Side-chain replacements in a nanobody directed at a DUF1127 domain-containing protein

The most distinctive residue of this site was an acidic one: a glutamate at the point where a target helix gives way to a glycine-containing loop. The target was a DUF1127 domain-containing protein from Methylocystaceae, and the binder was a nanobody. All structures and all shifts in binding described here were computed; none was measured.

Target sequence: MLCTTRTPRRRVRQVSTLDAMTESLRGLRARQDCVTEDDLKREGFTSAELAAHGEEARARVRRLEHAQAH

Starting nanobody: QVQLVESGGGLVQAGGSLRLSCAASGFTSNFPVAHWYRQAPGKEREWVAAIRWAGDSTHYADSVKGRFTISRDNAKNTVYLQMNSLKPEDTAVYYCNVREYRSVGDVGDYWGQGTQVTVSS

The predicted pose of the binder on its target:
Amino acid sequence: MLCTTRTPRRRVRQVSTLDAMTESLRGLRARQDCVTEDDLKREGFTSAELAAHGEEARARVRRLEHAQAH
Amino acid sequence: QVQLVESGGGLVQAGGSLRLSCAASGFTSNFPVAHWYRQAPGKEREWVAAIRWAGDSTHYADSVKGRFTISRDNAKNTVYLQMNSLKPEDTAVYYCNVREYRSVGDVGDYWGQGTQVTVSS
Repeated sequence: MLCTTRTPRRRVRQVSTLDAMTESLRGLRARQDCVTEDDLKREGFTSAELAAHGEEARARVRRLEHAQAH
Repeated sequence: QVQLVESGGGLVQAGGSLRLSCAASGFTSNFPVAHWYRQAPGKEREWVAAIRWAGDSTHYADSVKGRFTISRDNAKNTVYLQMNSLKPEDTAVYYCNVREYRSVGDVGDYWGQGTQVTVSS
């Protein structure tokens, strides 16, 4: 017997940690020249998340900033 | 639209405690981050504490570490700031802020109206 149960949940957009970190870093960069790990921790990212995604997030921001300059 | 309602401010003697509340609703993503800021008369607004809504990640300004605790109640969608060992320099308007990451280039930044905390000596 197939029983499909729809869980009643508030519909929310699923945002990856990397996307959120990229956007947080981009926003901080618009306000200051140097963004530290502590700045990102203030935005809610854990040390483990920063270790896992920090290099790629910074690379993505550099690409976005380069694209906007053109 | 995210709605924020603050409460819990008041007058308290030095050494006392207060708990601020920030009831939030209307999130459209899984990545809201709540903050408390404060602004004393004649000073710039300063960051106090942050909590990630979906997790237990908390961070504090050095000036409040060990005295203030940020927490949340998922069932009530409410963030709290427990302020202990209050000092006159903690006197300020305290603001609840939520920053909601929805995608790259799409960030919600929402502020409450503020609640006054006055610490008398």

Residues were numbered sequentially along each chain. The glutamate was the target's Glu43, and in the starting design the binder's Val33, His35, Arg99 and Tyr101 all met it. Elsewhere, the binder's CDR1 lay along the target's Arg13–Val15 loop, Trp31's position held Phe31 against Thr17, Ala20 and Phe45, and CDR3 reached the helix around Glu23. The starting design served as the first current lead.

1. The variant p.Gly105Ser + p.Val107Leu altered two CDR3 positions. The backbone of Gly105 had hydrogen-bonded to the target's Glu23, and Val107 had packed against the same residue. The complex between the target and this variant was predicted to bind less tightly than the current lead. Neither new side chain could be placed reliably, so the contacts did not explain the result or separate the two replacements. The lead was retained.

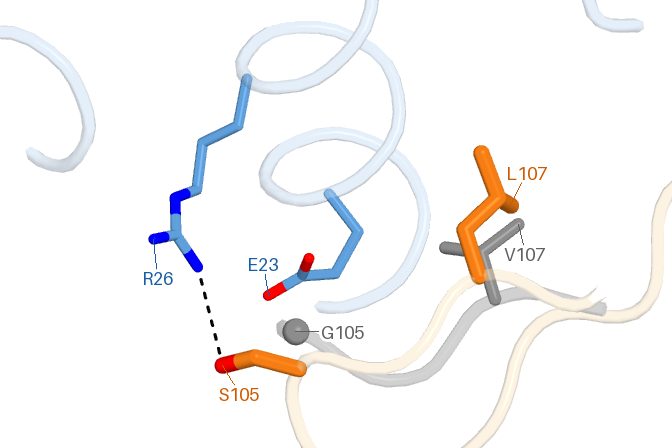
Close-up of p.Gly105Ser + p.Val107Leu with the target's Glu23 and Arg26; the old side chains are gray, the new ones orange and the target residues blue. Here and below, any dashes link polar atoms that lie close in one sampled model; the description keeps to bonds found in a majority of the models.

2. The variant p.Ser29Trp changed a small CDR1 residue that had packed on the target's Arg13. Note re p.Ser29Trp: it was predicted to weaken affinity for the target. The position of Trp29 was not resolved with confidence. A bulky aromatic ring may have been hard to accommodate where serine had sat. The lead was retained.

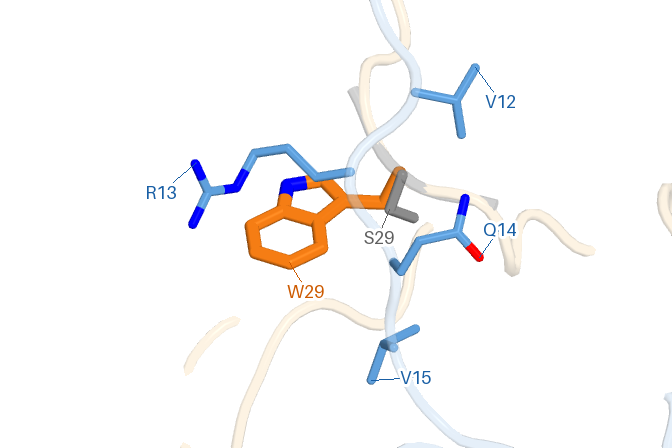
Close-up of p.Ser29Trp with the target's Val12, Arg13, Gln14 and Val15.

3. The variant p.Thr28Asn + p.Asn30His + p.Val33Leu + p.Gly105Tyr changed three CDR1 positions and one in CDR3. Thr28 and Asn30 had each paired backbone to backbone with the target's Arg13. The Asn30 side chain had also hydrogen-bonded to Gln14 and to the backbone of Val15, Val33 had packed on Glu43 and Gly44, and the Gly105 backbone had bonded to Glu23. According to the structural model, this variant strongly decreased binding to the target. None of the four new residues had a dependable placement, and the loss could not be assigned to any one of them. The lead was retained.

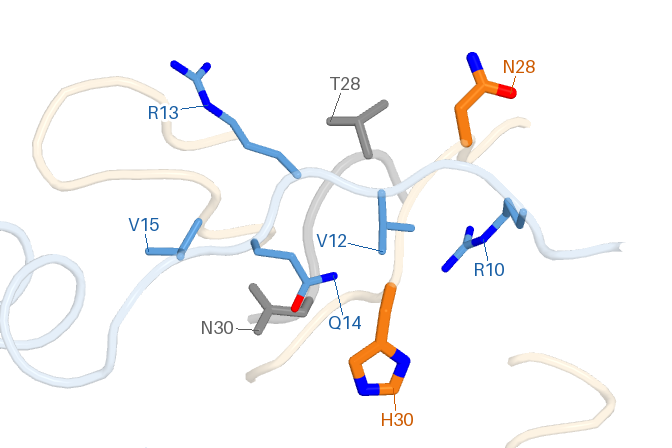
Close-up of p.Thr28Asn + p.Asn30His, laid onto the earlier design's pose, with the target's Arg10, Val12, Arg13, Gln14 and Val15.

4. The variant p.Phe31Trp exchanged one CDR1 aromatic for a larger one. Phe31 had packed on the target's Thr17, Ala20 and Phe45. When p.Phe31Trp was modeled, the complex with the target was predicted to be stabilized. Trp31 kept all three contacts and added Val15, although His59 lost its hydrogen bond to the backbone of Lys41. The wider aromatic surface probably suited this largely nonpolar patch. The variant became the current lead.

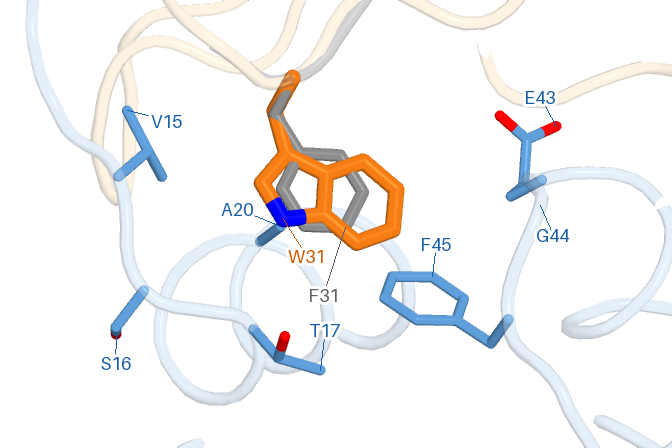
Close-up of p.Phe31Trp with the target's Val15, Ser16, Thr17, Ala20, Glu43, Gly44 and Phe45.

5. The variant p.Val33Leu lengthened a CDR1 side chain that had packed on the target's Glu43 and Gly44. Consider p.Val33Leu. Relative to the current lead, the predicted affinity of this binder for the target was lowered by a large margin. Leu33 had no reliable placement. Leucine is only slightly larger than valine, so space beside Glu43 may have been tight. The lead was retained.

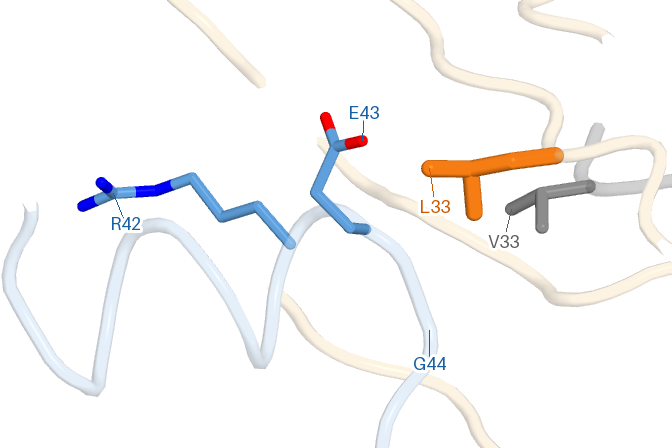
Close-up of p.Val33Leu with the target's Arg42, Glu43 and Gly44.

6. The variant p.Ser29Tyr + p.Tyr101Arg changed CDR1 and CDR3 together. Ser29 had packed on the target's Arg13; Tyr101 had packed on Ala20, Glu23 and Ser24 and hydrogen-bonded to Ser24 and Glu43. The complex between the target and this variant was predicted to bind less tightly than the current lead. Tyr29 packed on Arg13 and Val15, while Arg101 kept Ala20 and the bond to Ser24 and formed a salt bridge with Glu43. However, His35 lost its bond to the backbone of Arg42, Ala50 its packing on Arg42, and Arg99 its packing on Glu43. Loss of the tyrosine ring at 101 may have contributed, but the replacements were not separated. The lead was retained.

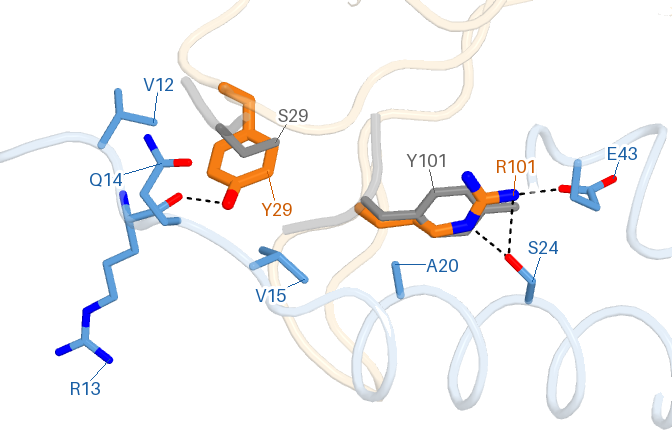
Close-up of p.Ser29Tyr + p.Tyr101Arg with the target's Val12, Arg13, Gln14, Val15, Ala20, Ser24 and Glu43.

7. The variant p.Arg52Ala + p.Ser103Tyr shortened a CDR2 residue and enlarged one in CDR3. Arg52 had packed on the target's Gly44, hydrogen-bonded to its backbone and formed a salt bridge with Glu49; Ser103 had only grazed Arg13 and Glu23. Note re p.Arg52Ala + p.Ser103Tyr: it was predicted to weaken affinity for the target severely. Neither new residue was placed with confidence. Alanine has no charge with which to answer Glu49, a likely part of the loss, though Tyr103 may also have contributed. The lead was retained.

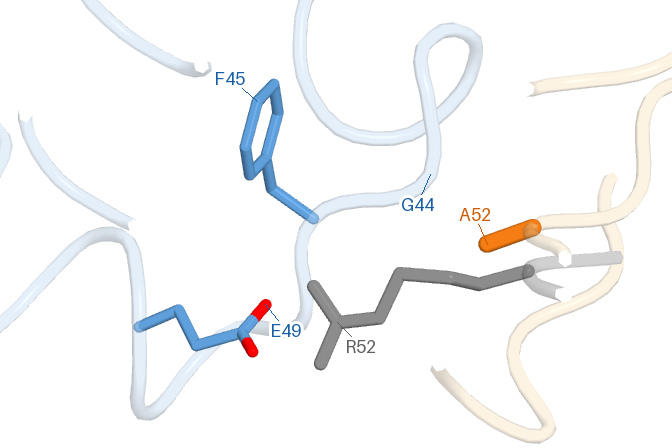
Close-up of p.Arg52Ala with the target's Gly44, Phe45 and Glu49.

8. The variant p.Ala50Val + p.Gly105Tyr enlarged one residue in CDR2 and one in CDR3. Ala50 had packed on the target's Arg42, and the Gly105 backbone had hydrogen-bonded to Glu23. According to the structural model, this variant was expected to increase binding to the target. Val50 packed on Gly44 as well as Arg42; Tyr105 kept the backbone bond and packed on Arg26. Val33 and Arg99 lost packing on Glu43, and Val104 lost packing on Asp19. The added side-chain surface may have outweighed these losses, with the two contributions unresolved. The variant became the current lead.

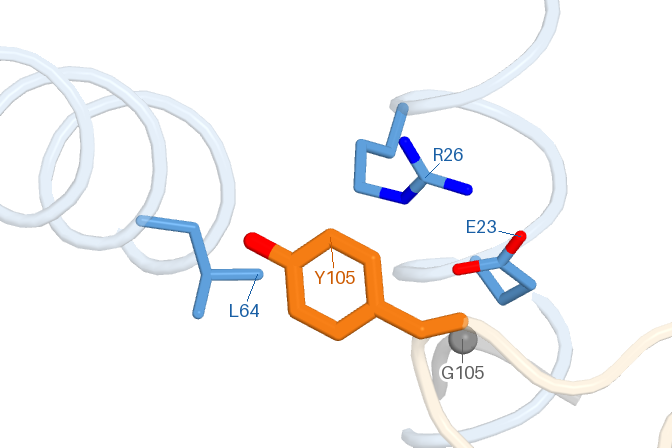
Close-up of p.Gly105Tyr with the target's Glu23, Arg26 and Leu64.

9. The variant p.Pro32Gln + p.Ser57Ala + p.His59Tyr + p.Arg102Tyr spanned all three loops. Pro32 had no steady target contact; Ser57 had hydrogen-bonded to the backbone of Gly44; His59 had bonded to Asp38 and packed on Lys41 and Arg42; Arg102 had packed on Arg13. When this variant was modeled, the complex with the target was predicted to be stabilized. Gln32 remained without a steady contact and Ala57 only skimmed Gly44 and Thr46. Tyr59 kept its earlier contacts and also packed on Asp38, and the Tyr102 backbone bonded to Arg13. Trp31 gained a bond to Thr17, and Val104 packed on Asp19 and Thr22. Tyr101 lost its bonds to Ser24 and Glu43, and the Tyr105 backbone its bond to Glu23. Removing a positive charge beside Arg13 may have helped, but no single replacement could be credited. The variant became the current lead.

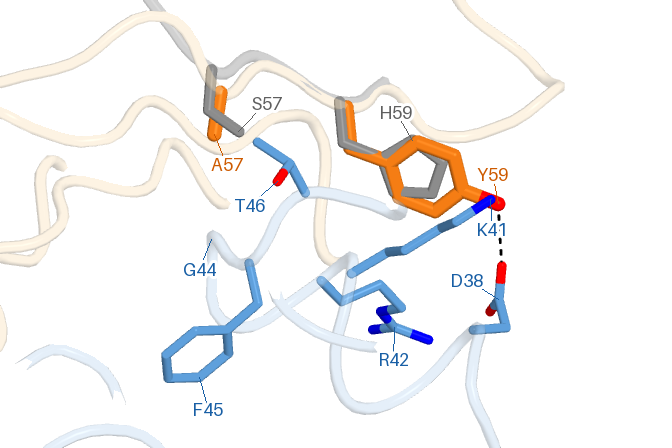
Close-up of p.Ser57Ala + p.His59Tyr with the target's Asp38, Lys41, Arg42, Gly44, Phe45 and Thr46.

10. The variant p.Ser103Ala + p.Val104Thr changed neighboring CDR3 residues. Ser103 had lightly approached the target's Arg13, Val15 and Glu23; Val104 had packed on Asp19 and Thr22, with a backbone bond to Arg26. Consider p.Ser103Ala + p.Val104Thr. Relative to the current lead, the predicted affinity of this binder for the target was neither appreciably raised nor lowered. Ala103 stayed near Arg13 and Glu23, whereas Thr104 packed on Leu64 instead. Trp31 gained Ser16 but lost its bond to Thr17; Tyr105 regained its backbone bond to Glu23 but lost Leu64. These gains and losses may have offset one another. The lead was retained.

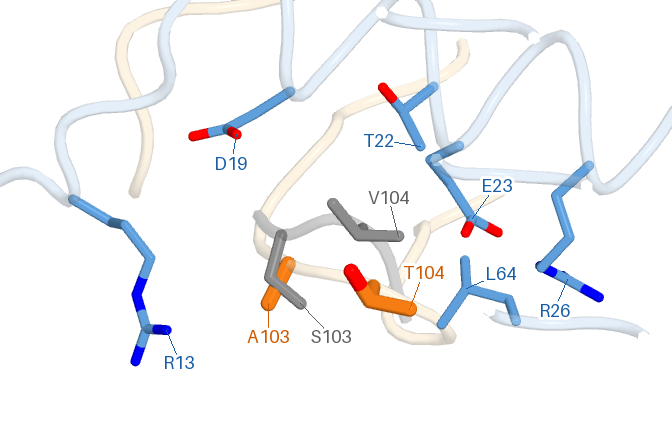
Close-up of p.Ser103Ala + p.Val104Thr with the target's Arg13, Asp19, Thr22, Glu23, Arg26 and Leu64.

11. The variant p.Val33Tyr placed an aromatic residue in CDR1 where valine had lightly touched the target's Glu43 and Gly44. The complex between the target and the p.Val33Tyr variant was predicted to bind far less tightly than the current lead. Tyr33 packed on Glu43, Gly44 and Phe45, and Tyr105 regained its backbone bond to Glu23. Yet Trp31 lost its bond to Thr17 and its packing on Phe45, and Val50 its packing on Arg42. The larger side chain may have displaced these neighbors. The lead was retained.

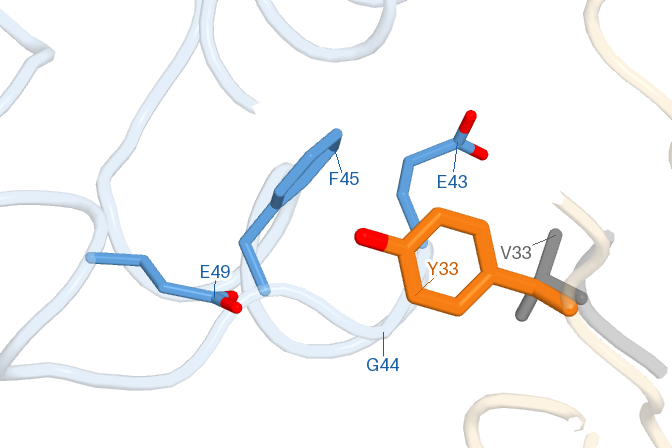
Close-up of p.Val33Tyr with the target's Glu43, Gly44, Phe45 and Glu49.

12. The variant p.Gly55Val + p.Ser103Ala combined a CDR2 and a CDR3 replacement. Gly55 had no steady target contact, and Ser103 had only skirted the target's Arg13, Val15 and Glu23. Note re p.Gly55Val + p.Ser103Ala: it was predicted to improve affinity for the target. Val55 still made no steady contact, and Ala103 remained close to Arg13 and Glu23. The one clear gain was the Tyr105 backbone bond to Glu23, and the contacts did not otherwise explain the result. The variant became the current lead.

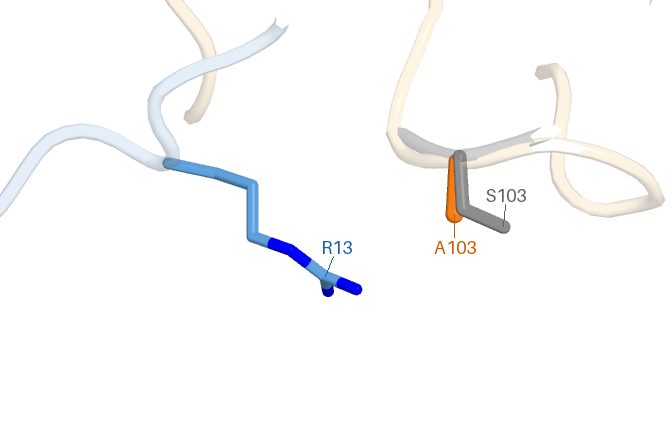
Close-up of p.Ser103Ala with the target's Arg13.

13. The variant p.Val33Glu introduced an acid in CDR1 where valine had packed on the target's Glu43. According to the structural model, p.Val33Glu was expected to decrease binding to the target greatly. Glu33 lay close to Glu43, the pose shifted, Trp31 lost Thr17, and His35 lost its bond to the backbone of Arg42. Repulsion between the two negative charges was a likely factor, perhaps added to the size problem suspected for leucine and tyrosine here. The lead was retained.

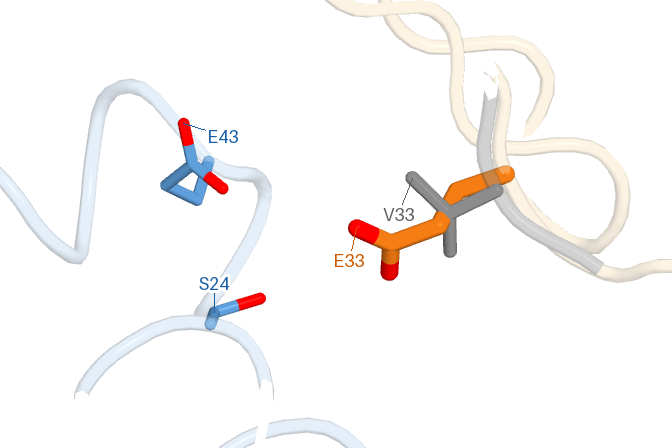
Close-up of p.Val33Glu, with the old binder laid onto the new pose, and the target's Ser24 and Glu43.

14. The variant p.Phe27Leu + p.Ala57His + p.Tyr101Val + p.Tyr102His touched all three loops. Phe27 had no steady target contact, Ala57 had brushed Gly44 and Thr46, Tyr101 had packed on Ala20, Glu23 and Ser24, and the Tyr102 backbone had bonded to Arg13. When this variant was modeled, the complex with the target was predicted to be strongly destabilized. Leu27 still made no steady contact. His57 packed on Gly44 and Thr46, and Val101 on Val15, Ala20 and Glu23, but His102 merely neared Val15. Ser29 lost its packing on Arg13, and Asn30 its bond to Gln14. Loss of the aromatic ring at 101 may have contributed, without being isolated. The lead was retained.

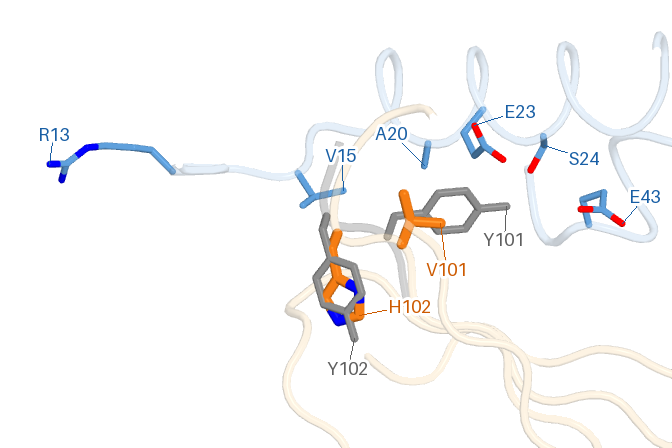
Close-up of p.Tyr101Val + p.Tyr102His with the target's Arg13, Val15, Ala20, Glu23, Ser24 and Glu43.

15. The variant p.Asn30Gln lengthened a CDR1 amide. Asn30 had paired backbone to backbone with the target's Arg13, and its side chain had packed on and bonded to Gln14 and bonded to the backbone of Val15. Consider p.Asn30Gln. Relative to the current lead, the predicted affinity of this binder for the target was lowered. Gln30 packed on Gln14 and Val15 and kept the bond to Val15's backbone, but the bonds to Arg13 and Gln14 were lost. Ser29 also lost its packing on Arg13, and Tyr102 its backbone bond there. The longer side chain probably fitted this polar network less well. The lead was retained.

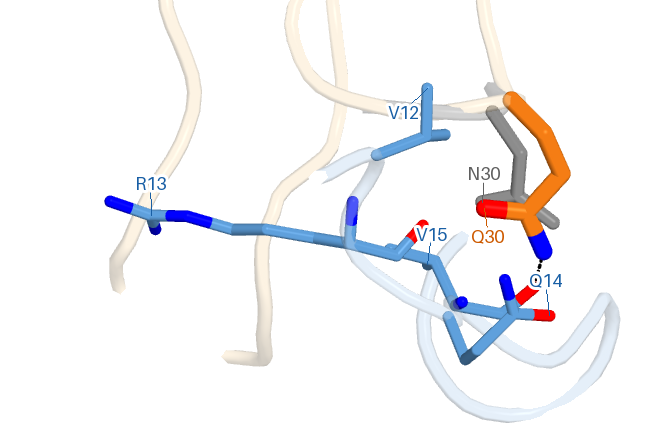
Close-up of p.Asn30Gln with the target's Val12, Arg13, Gln14 and Val15.

16. The variant p.Trp31Phe + p.Val50Ala made two side chains smaller, in CDR1 and CDR2. Trp31 had packed on the target's Val15, Thr17, Ala20 and Phe45, and Val50 on Arg42 and Gly44. The complex between the target and this variant was predicted to bind less tightly than the current lead. Phe31 kept only Ala20 and Phe45, and Ala50 made only faint contact with Arg42. Val33 gained Gly44 and Tyr101 a bond to Ser24, while Tyr59 lost its contacts with Asp38. Reduced nonpolar surface was the likely cause, shared in unknown proportion. The lead was retained.

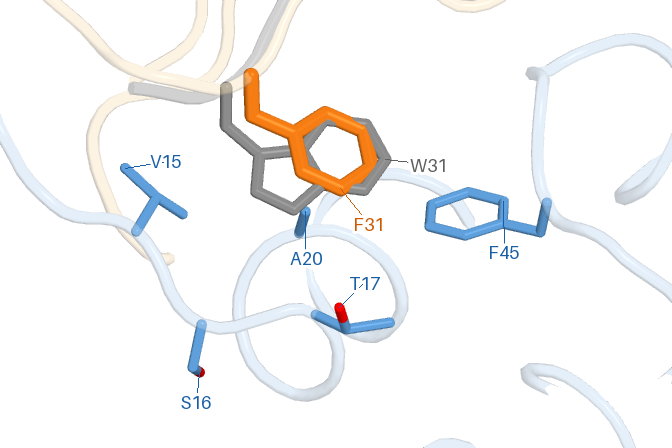
Close-up of p.Trp31Phe with the target's Val15, Ser16, Thr17, Ala20 and Phe45.

The best design overall was therefore p.Gly55Val + p.Ser103Ala built on the earlier accepted replacements, and it was predicted to bind far more tightly than the starting design.

Final nanobody: QVQLVESGGGLVQAGGSLRLSCAASGFTSNWQVAHWYRQAPGKEREWVAVIRWAVDATYYADSVKGRFTISRDNAKNTVYLQMNSLKPEDTAVYYCNVREYYAVYDVGDYWGQGTQVTVSS

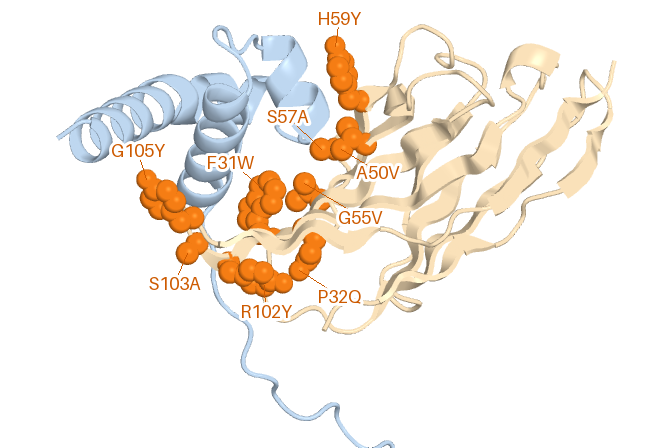
The whole final complex, with the target in pale blue, the binder in pale orange and the side chains that differ from the start as orange spheres.

The predictions favored a binder that matched each part of this target differently. Against Val15, Thr17, Ala20 and Phe45, they favored a broad aromatic at binder position 31, with tryptophan ahead of phenylalanine when tested alone. Beside Glu43, position 33 favored compact, uncharged valine: leucine, tyrosine and glutamate each fared far worse alone. Along the Arg13–Val15 loop, asparagine at 30 was favored over glutamine, and serine at 29 over tryptophan.

Other preferences were less certain because replacements came together. Arginine at 52, paired with Glu49, and tyrosine at 101 appeared worth keeping. Valine at 50, tyrosine at 105 and tyrosine at 59 accompanied gains, but tyrosine at 105 also appeared in a combination that failed badly in the predictions. Arg99, salt-bridged to Glu43, was never replaced, so its importance was inferred from contacts alone. The predictions advised against bulk or negative charge beside Glu43, and against assuming that more contacts meant tighter binding: Tyr33 made more contacts of its own than Val33, yet was predicted to bind far less well.